Biochemist: How does a small helical protein hold on to a surface where greasy side chains lie among charges and exposed backbone? It has to cover the former without leaving the polar groups stranded. Our target is bacterial cobalamin adenosyltransferase, and the candidate is a 79-residue minibinder.

Target: MLYQKYALTQSLALKILEAVTNKAKEFGIKINAAIVDEGANLKAFIRMDEAALLSSDIAQNKAYTAAAFGKPTHEWYPMIKDEPALLTGIVHTDKLVVFGGGIPLIYNSIIVGGIGVSGGSAIEDVQCAEAGAKVFEQYAYLNL

Starting binder: HSQEEAEEALLQLLAEMFEEFIRHAVENGIDYEEVRDQHIRIFERLFGDSLSPEFFDRMEALQDEIFERVAREYHHHHH

In silico complex, binder last:
């Protein structure tokens, strides 16, 4: 049996990254941004000039985490704050990030991918990722 | 807290995500096996070295349990 899936295109991934980096410029920050596909494989990546190299892995891990859990990474803490075993176990998983800046890309409850942003404050990273997610929604849901 | 406790807590957290995706799949005629297999592939790729093989068996079983319940509820409401 063959199954159907939604695959994020190169073109849309680049439009998402453009929106992310434009938001970062509005804040005056230098960030790394990553887009992962429907299997949580790296699809596209950008490091802004002068952005910290260390934030490169963090941005990718935020994208992976968001895609894996189908939830923005900043929504994690309220869900896990009363689960000591999970809080303790999470520190031993190097790809799992619970800080803001990761947002899943979902269409019709199917994971299409994820966005990850790192390099600003947690709030700035979230807002940059949200700018990218808005572009995804415009093309996916509004068929633009 | 032990690895086993962390894995159990993670499965309970994932149950909410599974319920949401599986319910949508049943309601809209999306192939459940595609939804289940995508979740497993993503987790295995990202966390296969960190989570026990038993975790992945339980992740599959949990999704199958959710699907059976949701599918039964759907049949009841459309009977």
């Amino acid at each position: 049996m063959l199954y159907q899936k939604y695959a994020l295109t190169q073109s849309l991934a680049l439009k998402i990254l453009e929106a992310v980096t434009n938001k970062a410029k509005e804040f005056g920050i230098k960030i790394n941004a990553a887009i992962v596909d429907e299997g949580a494989n790296l699809k596209a990546f950008i490091r802004m000039d002068e952005a910290a190299l260390l934030s490169s892995d963090i941005a990718q891990n935020k994208a992976y985490t968001a895609a894996a859990f189908g939830k923005p990474t900043h929504e994690w803490y309220p869900m896990i704050k009363d689960e000591p075993a999970l809080l303790t176990g999470i520190v031993h998983t190097d790809k799992l990030v619970v800080f803001g800046g990761g947002i899943p890309l979902i269409y019709n409850s199917i994971i299409v991918g994820g966005i990850g942003v790192s390099g600003g404050s947690a709030i700035e990273d979230v807002q940059c990722a949200e700018a990218g997610a808005k572009v995804f929604e415009q093309y996916a849901y509004l068929n633009l | 807290h032990s690895q086993e406790e962390a894995e159990e807590a993670l499965l309970q957290l994932l149950a909410e995500m599974f319920e949401e995706f599986i319910r949508h799949a049943v309601e809209n005629g999306i192939d459940y096996e595609e939804v289940r297999d995508q979740h497993i592939r993503i987790f295995e790729r990202l966390f296969g070295d960190s989570l026990s093989p038993e975790f992945f068996d339980r992740m599959e079983a949990l999704q199958d349990e959710i699907f059976e319940r949701v599918a039964r509820e759907y049949h009841h409401h459309h009977h």

Structural biologist: The structures here are modelled, so every effect on binding is a prediction, not a measurement. Mutations are always in the binder, and each design is built on and compared with the baseline, the best design so far.

Biochemist: Could valine in place of Leu13 and arginine in place of His39 give the binder a tighter hold?

Structural biologist: Yes, a tighter hold is predicted, and both enter the baseline. On the first helix, Val13 keeps the target's Trp76 and Met79 as neighbours and trades Ile80 for Leu86. On the second, Arg39 only grazes the target, as histidine does. The smaller valine may fit this hydrophobic patch better, but neither mutation is tested alone.

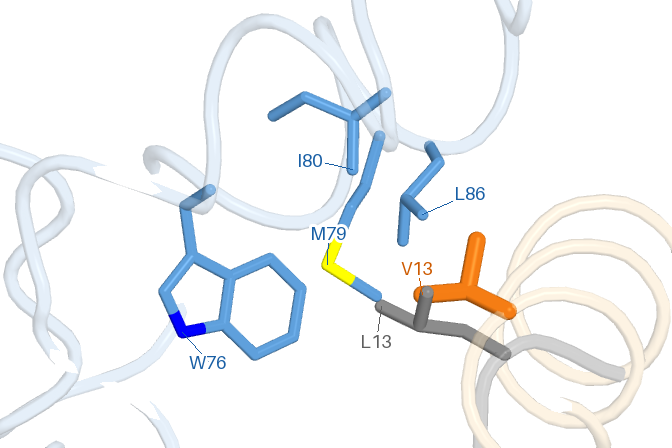
Valine in place of Leu13, with the old side chain gray, the new one orange, and target Trp76, Met79, Ile80 and Leu86 blue. Each close-up shows one of several predicted models, with close polar atoms joined by dashes; only those that persist from model to model count as bonds in the text.

Biochemist: Up, down or flat: where does binding go with glutamate in place of Ile42 and leucine in place of Phe43?

Structural biologist: Far down in the prediction, with no reliable bound arrangement. In the baseline, these second-helix residues together cover the target's Gly39, Ala68, Phe69 and Ile111. Burying a carboxylate on that nonpolar surface is probably costly, and losing the aromatic ring may add to it.

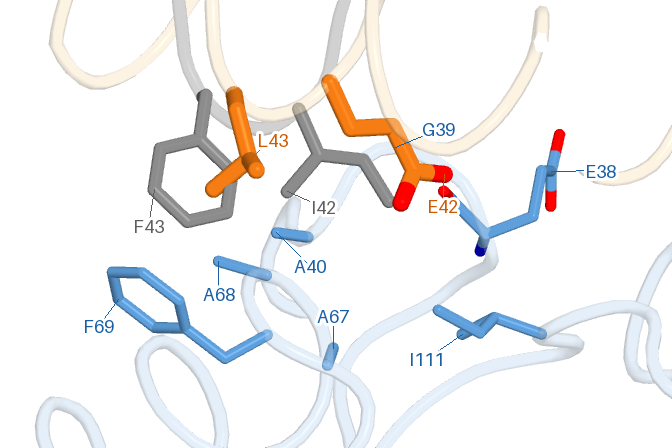
Glutamate in place of Ile42 and leucine in place of Phe43, near target Ala68, Phe69 and Ile111.

Biochemist: Is tyrosine in place of Arg45, with tryptophan in place of Leu46, an upgrade?

Structural biologist: No, a predicted downgrade, and the binder's placement becomes uncertain. Baseline Arg45 hydrogen-bonds to the target's Asn41 and Ala40 backbone, while Leu46 lies against its Ala40, Tyr64 and Lys95. Two bulky rings may sacrifice those bonds and crowd the site.

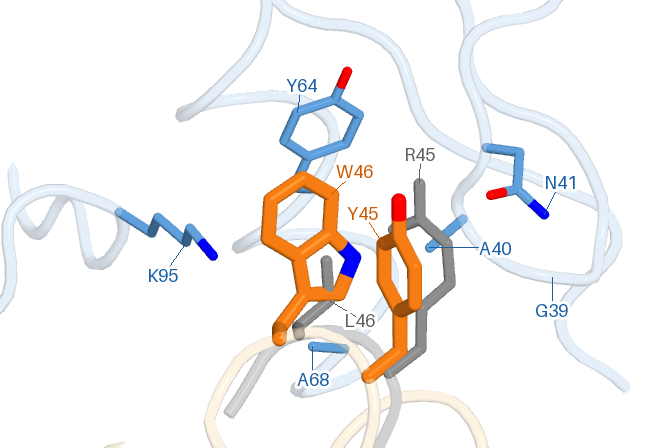
Tyrosine in place of Arg45 and tryptophan in place of Leu46, near target Asn41, Tyr64 and Lys95.

Biochemist: Could proline in place of Leu14 and tryptophan in place of Glu33 cost the binder some grip?

Structural biologist: Yes, the modelled grip loosens, leaving no dependable view of the new contacts. Leu14 rests on the target's Phe69, whereas Glu33 has no consistent partner. Proline lacks a backbone amide hydrogen and may disturb the first helix here, though the tryptophan could also contribute.

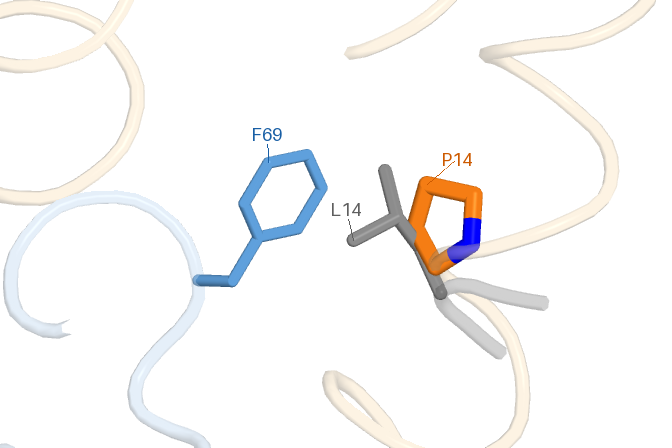
Proline in place of Leu14, beside target Phe69.

Biochemist: Could the hold tighten with leucine in place of His1, tryptophan in place of Met17, aspartate in place of His24 and glutamine in place of Ile42?

Structural biologist: No, a much looser hold is expected, without a trustworthy pose. In the baseline, His1 meets target Pro84 and Ala85, Met17 meets target Phe69, Lys71 and Met79, and His24 hydrogen-bonds to target Ser109. A polar residue at 42 is again a suspect, but these mutations cannot be judged separately.

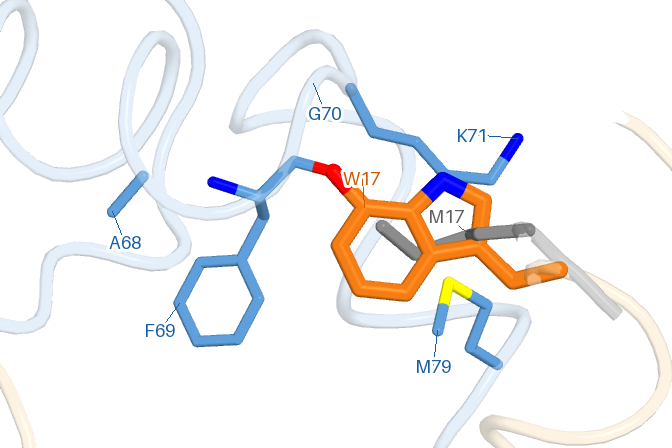
Tryptophan in place of Met17, near target Phe69, Lys71 and Met79.

Biochemist: Up, down or flat for tyrosine in place of Glu5, lysine in place of Ala9, glutamine in place of Ile30 and glutamate in place of Leu46?

Structural biologist: Sharply down, by prediction, and no clear complex emerges. Glu5 is peripheral, but Ala9 sits against target Leu86, the loop residue Ile30 against target Asn108 and Ile110, and Leu46 against target Tyr64. Making those nonpolar side chains polar or charged probably makes them harder to bury.

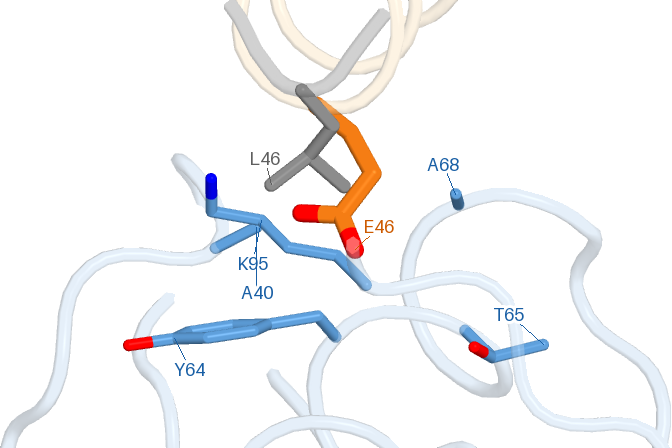
Glutamate in place of Leu46, overlaid on the baseline pose near target Ala40, Tyr64 and Lys95.

Biochemist: Is threonine in place of Val35 an upgrade?

Structural biologist: No, a computed downgrade, with the docking left in doubt. Val35, on the second helix, only brushes the target's Ser109 and Ile110, so contacts explain little. Threonine is similar in shape, which suggests that its hydroxyl is unwelcome, perhaps within the binder's own fold.

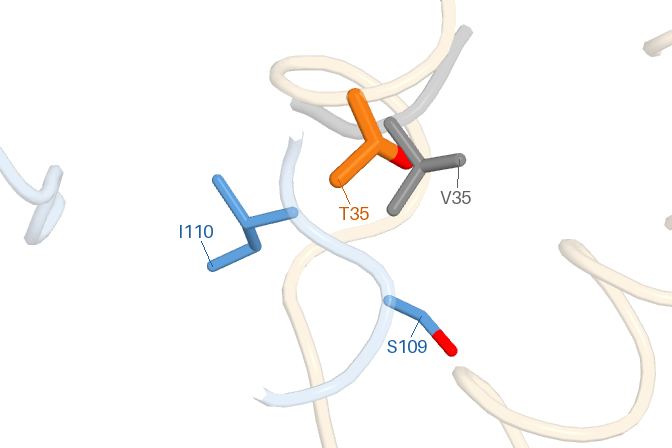
Threonine in place of Val35, near target Ser109 and Ile110.

Biochemist: Could the grip suffer with glycine in place of Ala6, tryptophan in place of Glu33, phenylalanine in place of Arg39 and leucine in place of Arg41?

Structural biologist: Yes, the predicted grip loosens greatly, and the pose is unreliable. None of the original residues does more than skim the target, so lost contacts hardly account for it. Glycine may weaken the first helix, and removing two arginines makes an acidic binder more negative still.

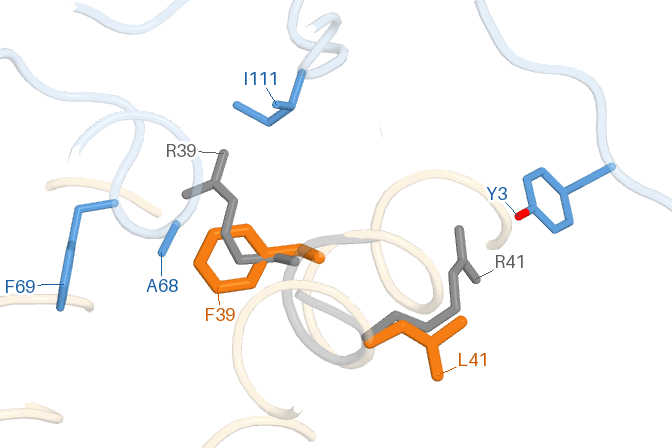
Phenylalanine in place of Arg39 and leucine in place of Arg41, overlaid on the baseline pose near target Tyr3, Phe69 and Ile111.

Biochemist: Could arginine in place of Leu10 and lysine in place of Arg41 tighten the hold?

Structural biologist: No, the computed hold is far looser, with no convincing placement. Leu10 reaches from the first helix to the target's Phe69 and Leu86. A charge among those hydrophobic groups seems a likelier cause than the conservative exchange at 41, on the fringe near target Tyr3.

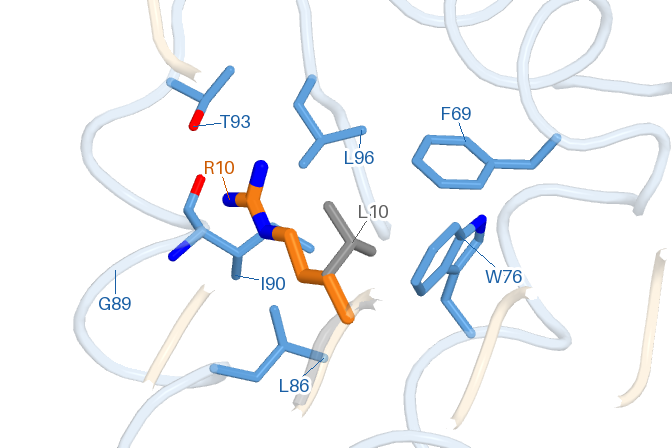
Arginine in place of Leu10, overlaid on the baseline pose near target Phe69, Trp76 and Leu86.

Biochemist: Does lysine in place of Gln38 send binding up or down, or leave it flat?

Structural biologist: About flat in the prediction, so glutamine stays. Lysine gives up its hydrogen bonds to the backbone of target Glu38 and Ile111. However, the binder's Arg39 and Arg45 gain bonds to the backbone of target Ala68 and Gly39, respectively, which may compensate.

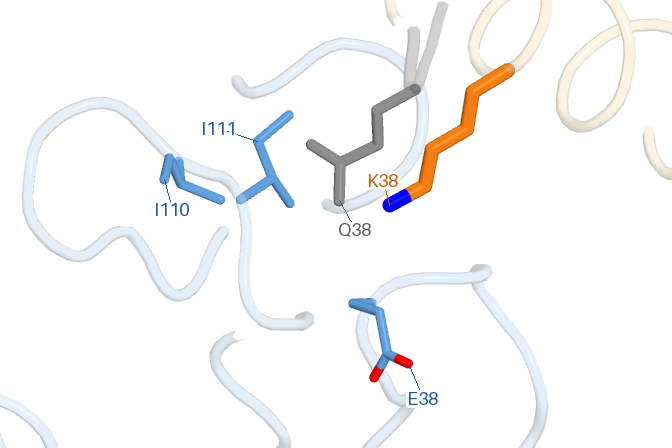
Lysine in place of Gln38, near target Glu38, Ile110 and Ile111.

Biochemist: Is it an upgrade to have methionine in place of Ala6, tryptophan in place of Met17, valine in place of Leu46 and asparagine in place of Ser50?

Structural biologist: Yes, a large predicted upgrade, and all four join the baseline. Met6 reaches the target's Leu86 and Gly89. Trp17 keeps methionine's partners and adds target Trp76. Val46 exchanges target Ala40 for Ala68, and Asn50 hydrogen-bonds to the backbone of target Asp94. Fuller coverage of the hydrophobic surface plausibly helps, but no single mutation earns the credit. The same tryptophan appears in an earlier design that fares badly, so its company matters.

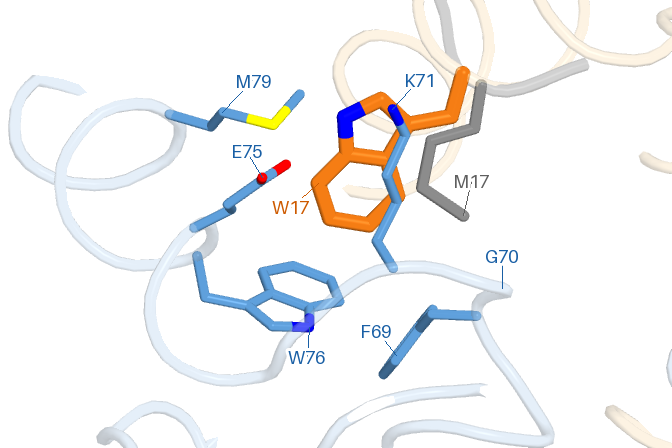
Tryptophan in place of Met17, near target Phe69, Lys71, Trp76 and Met79.

Biochemist: Could the binder lose grip with phenylalanine in place of Ala25, glutamine in place of Glu34, and tyrosine in place of both Phe47 and Asn50?

Structural biologist: Yes, the modelled grip loosens. Tyr47 gains a hydrogen bond to the backbone of target Lys95 but leaves Thr93, and Tyr50 loses the bond to target Asp94. Phe25 leans on target Ser109, while Gln34 stays on target Tyr3. The new contacts apparently fail to repay the losses, which include Trp17 parting from target Trp76.

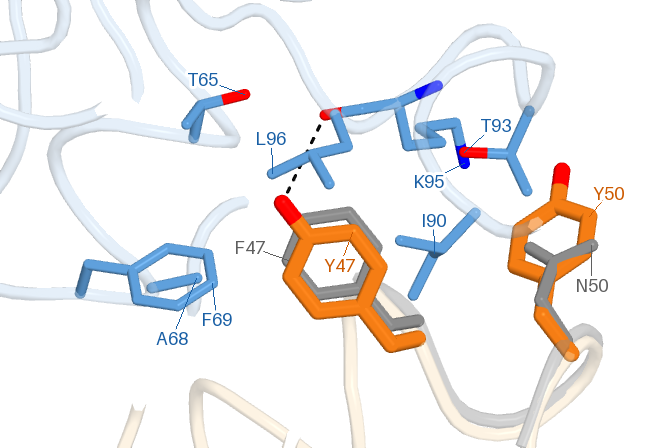
Tyrosine in place of both Phe47 and Asn50, near target Phe69, Thr93 and Lys95.

Biochemist: Could a tighter hold come from tyrosine in place of Val13, histidine in place of Phe21, leucine in place of Arg39 and histidine in place of Arg45?

Structural biologist: No, a far looser one is predicted, with no settled pose. In this baseline, Arg39 hydrogen-bonds to the backbone of target Ser109, and Arg45 to target Asn41. Both bonds are at risk, and tyrosine may be too large for valine's place among target Met79, Ile80 and Leu86.

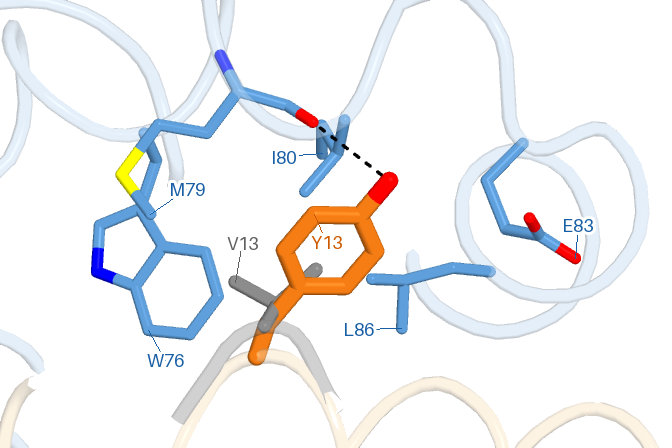
Tyrosine in place of Val13, near target Met79, Ile80 and Leu86.

Biochemist: Up, down or flat with valine in place of Leu14 and tyrosine in place of Arg41?

Structural biologist: Roughly flat, as computed, so the baseline stands. Val14 falls short of target Phe69, but the binder's Leu10 and Phe18 pick up that ring, perhaps offsetting the loss. Position 41 switches from target Tyr3 to Gly39.

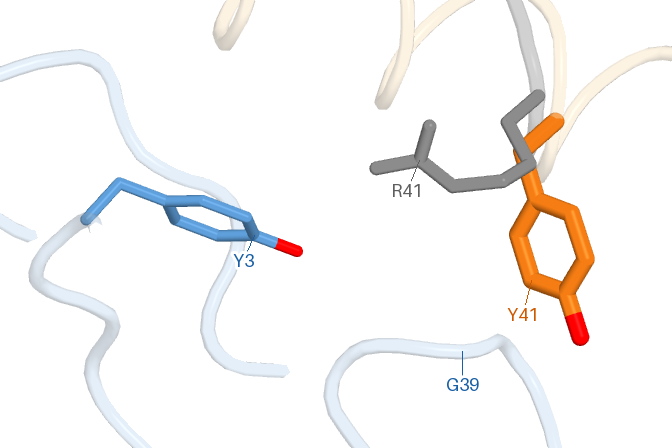
Tyrosine in place of Arg41, near target Tyr3 and Gly39.

Biochemist: Do serine in place of Ala9, isoleucine in place of Arg39, methionine in place of Val46 and glutamine in place of Asn50 make an upgrade?

Structural biologist: No, a steep predicted downgrade, too uncertain in pose to read new contacts. Isoleucine cannot make arginine's side-chain hydrogen bonds, and serine brings a hydroxyl toward target Leu86. The longer residues at 46 and 50 may also fit poorly around target Tyr64 and Asp94.

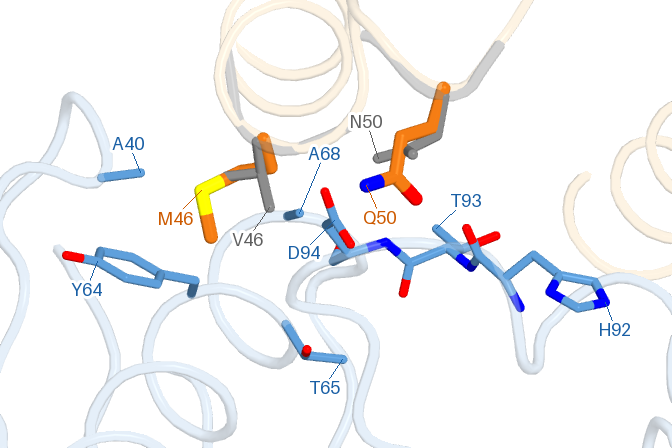
Methionine in place of Val46 and glutamine in place of Asn50, overlaid on the baseline pose near target Tyr64, Thr93 and Asp94.

Biochemist: Could glutamine in place of Trp17 and serine in place of Ala25 cost some grip?

Structural biologist: Yes, the grip is expected to loosen. Gln17 hydrogen-bonds to the backbone of target Gly70 but abandons the target's Phe69, Trp76 and Met79. Position 25 still just grazes target Ser109, so losing the broad indole surface is the likelier cause.

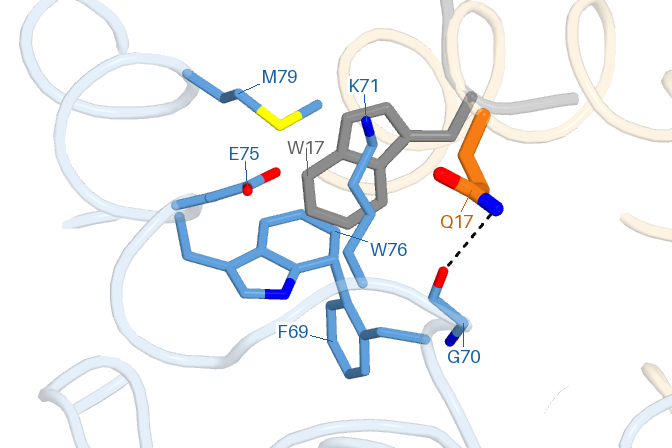
Glutamine in place of Trp17, near target Phe69, Gly70, Trp76 and Met79.

Biochemist: Could proline in place of Phe21 give a tighter hold?

Structural biologist: Yes, a much tighter predicted hold, and Pro21 enters the baseline. This first-helix position keeps its backbone hydrogen bond with target Ser109, so local contacts don't explain the gain. Further back, Met6, Ala9 and Leu10 gain target Thr93, Gly89 and Phe69, respectively, while Met6 and Leu10 leave target Leu86. Proline may subtly reseat the helix.

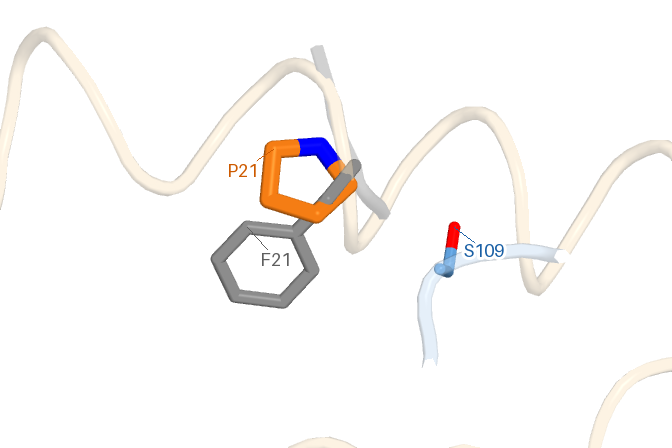
Proline in place of Phe21, beside target Ser109.

Biochemist: Up, down or flat for methionine in place of Glu16, valine in place of Trp17, tryptophan in place of Arg41 and histidine in place of Asn50?

Structural biologist: Far down, in the model. Met16 stays on target Met79, Trp41 moves from target Tyr3 to Gly39, and His50 meets target Thr93. Val17, however, cannot reach the target's Phe69, Glu75 or Trp76. That again suggests a large ring matters at 17, although the other mutations may share the blame.

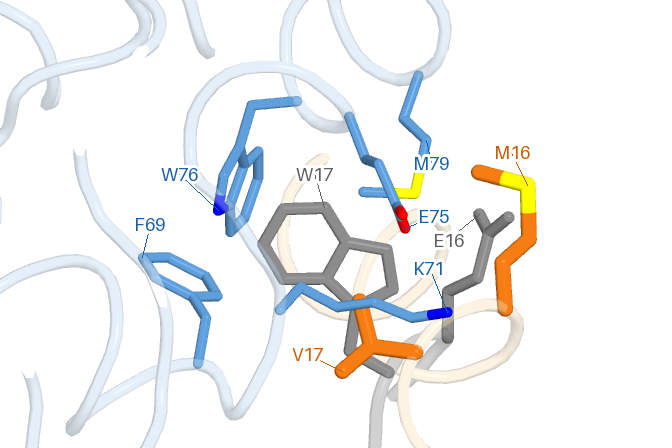
Valine in place of Trp17 and methionine in place of Glu16, near target Phe69, Trp76 and Met79.

Biochemist: Is there an upgrade in alanine in place of Phe18, glutamine in place of Glu34, proline in place of Val35 and isoleucine in place of Asn50?

Structural biologist: No, a large computed downgrade. Ala18 loses target Phe69, and proline may distort the second helix. Gln34 adds a hydrogen bond to the backbone of target Gln4, and Ile50 settles against target Thr93, but these apparently cannot make up the difference.

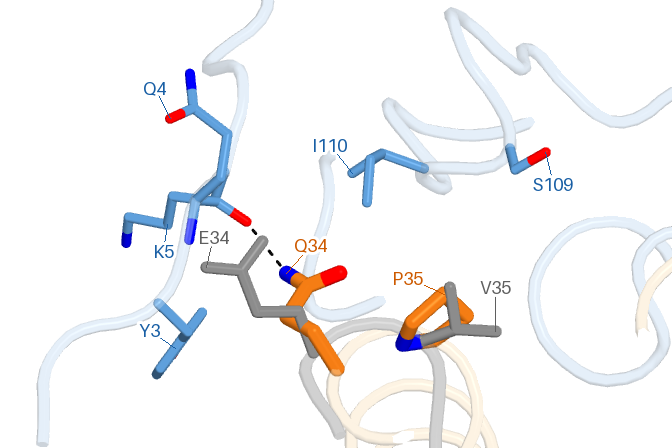
Glutamine in place of Glu34 and proline in place of Val35, near target Tyr3, Gln4 and Ile110.

Biochemist: Which design comes out best overall?

Structural biologist: The one carrying Met6, Val13, Trp17, Pro21, Arg39, Val46 and Asn50. It is predicted to bind far better than the start, and its interface is modelled with confidence.

Final binder: HSQEEMEEALLQVLAEWFEEPIRHAVENGIDYEEVRDQRIRIFERVFGDNLSPEFFDRMEALQDEIFERVAREYHHHHH

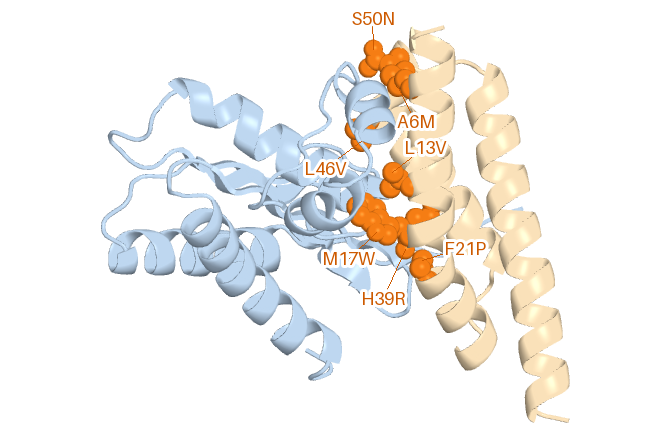
The final complex, with the target pale blue, the binder pale orange, and side chains that differ from the start as orange spheres.

Biochemist: So what does this target want from a binder?

Structural biologist: The predictions favor hydrophobic cover around the target's Phe69 from both helices. On the first, that means a broad aromatic at 17, reaching target Trp76 and Met79, supported by Met6, Leu10, Phe18 and compact residues at 9 and 13. On the second, it means Ile42, Phe43, Val46 and Phe47 around target Ala68. Proline at 21 is the only mutation shown to improve the prediction by itself.

At the rim, the models favor arginines at 39 and 45, donating hydrogen bonds to the target's Ser109 backbone and Asn41. Binder positions 14, 38 and 41 tolerate some change. The predictions argue against polar or charged residues at 9, 10, 42 and 46, bulky rings at 13 and 46, smaller residues at 17, threonine at 35, and proline at 14 or 35, though most of those warnings come from combined mutations. An extra hydrogen bond does not appear to repay lost hydrophobic packing here.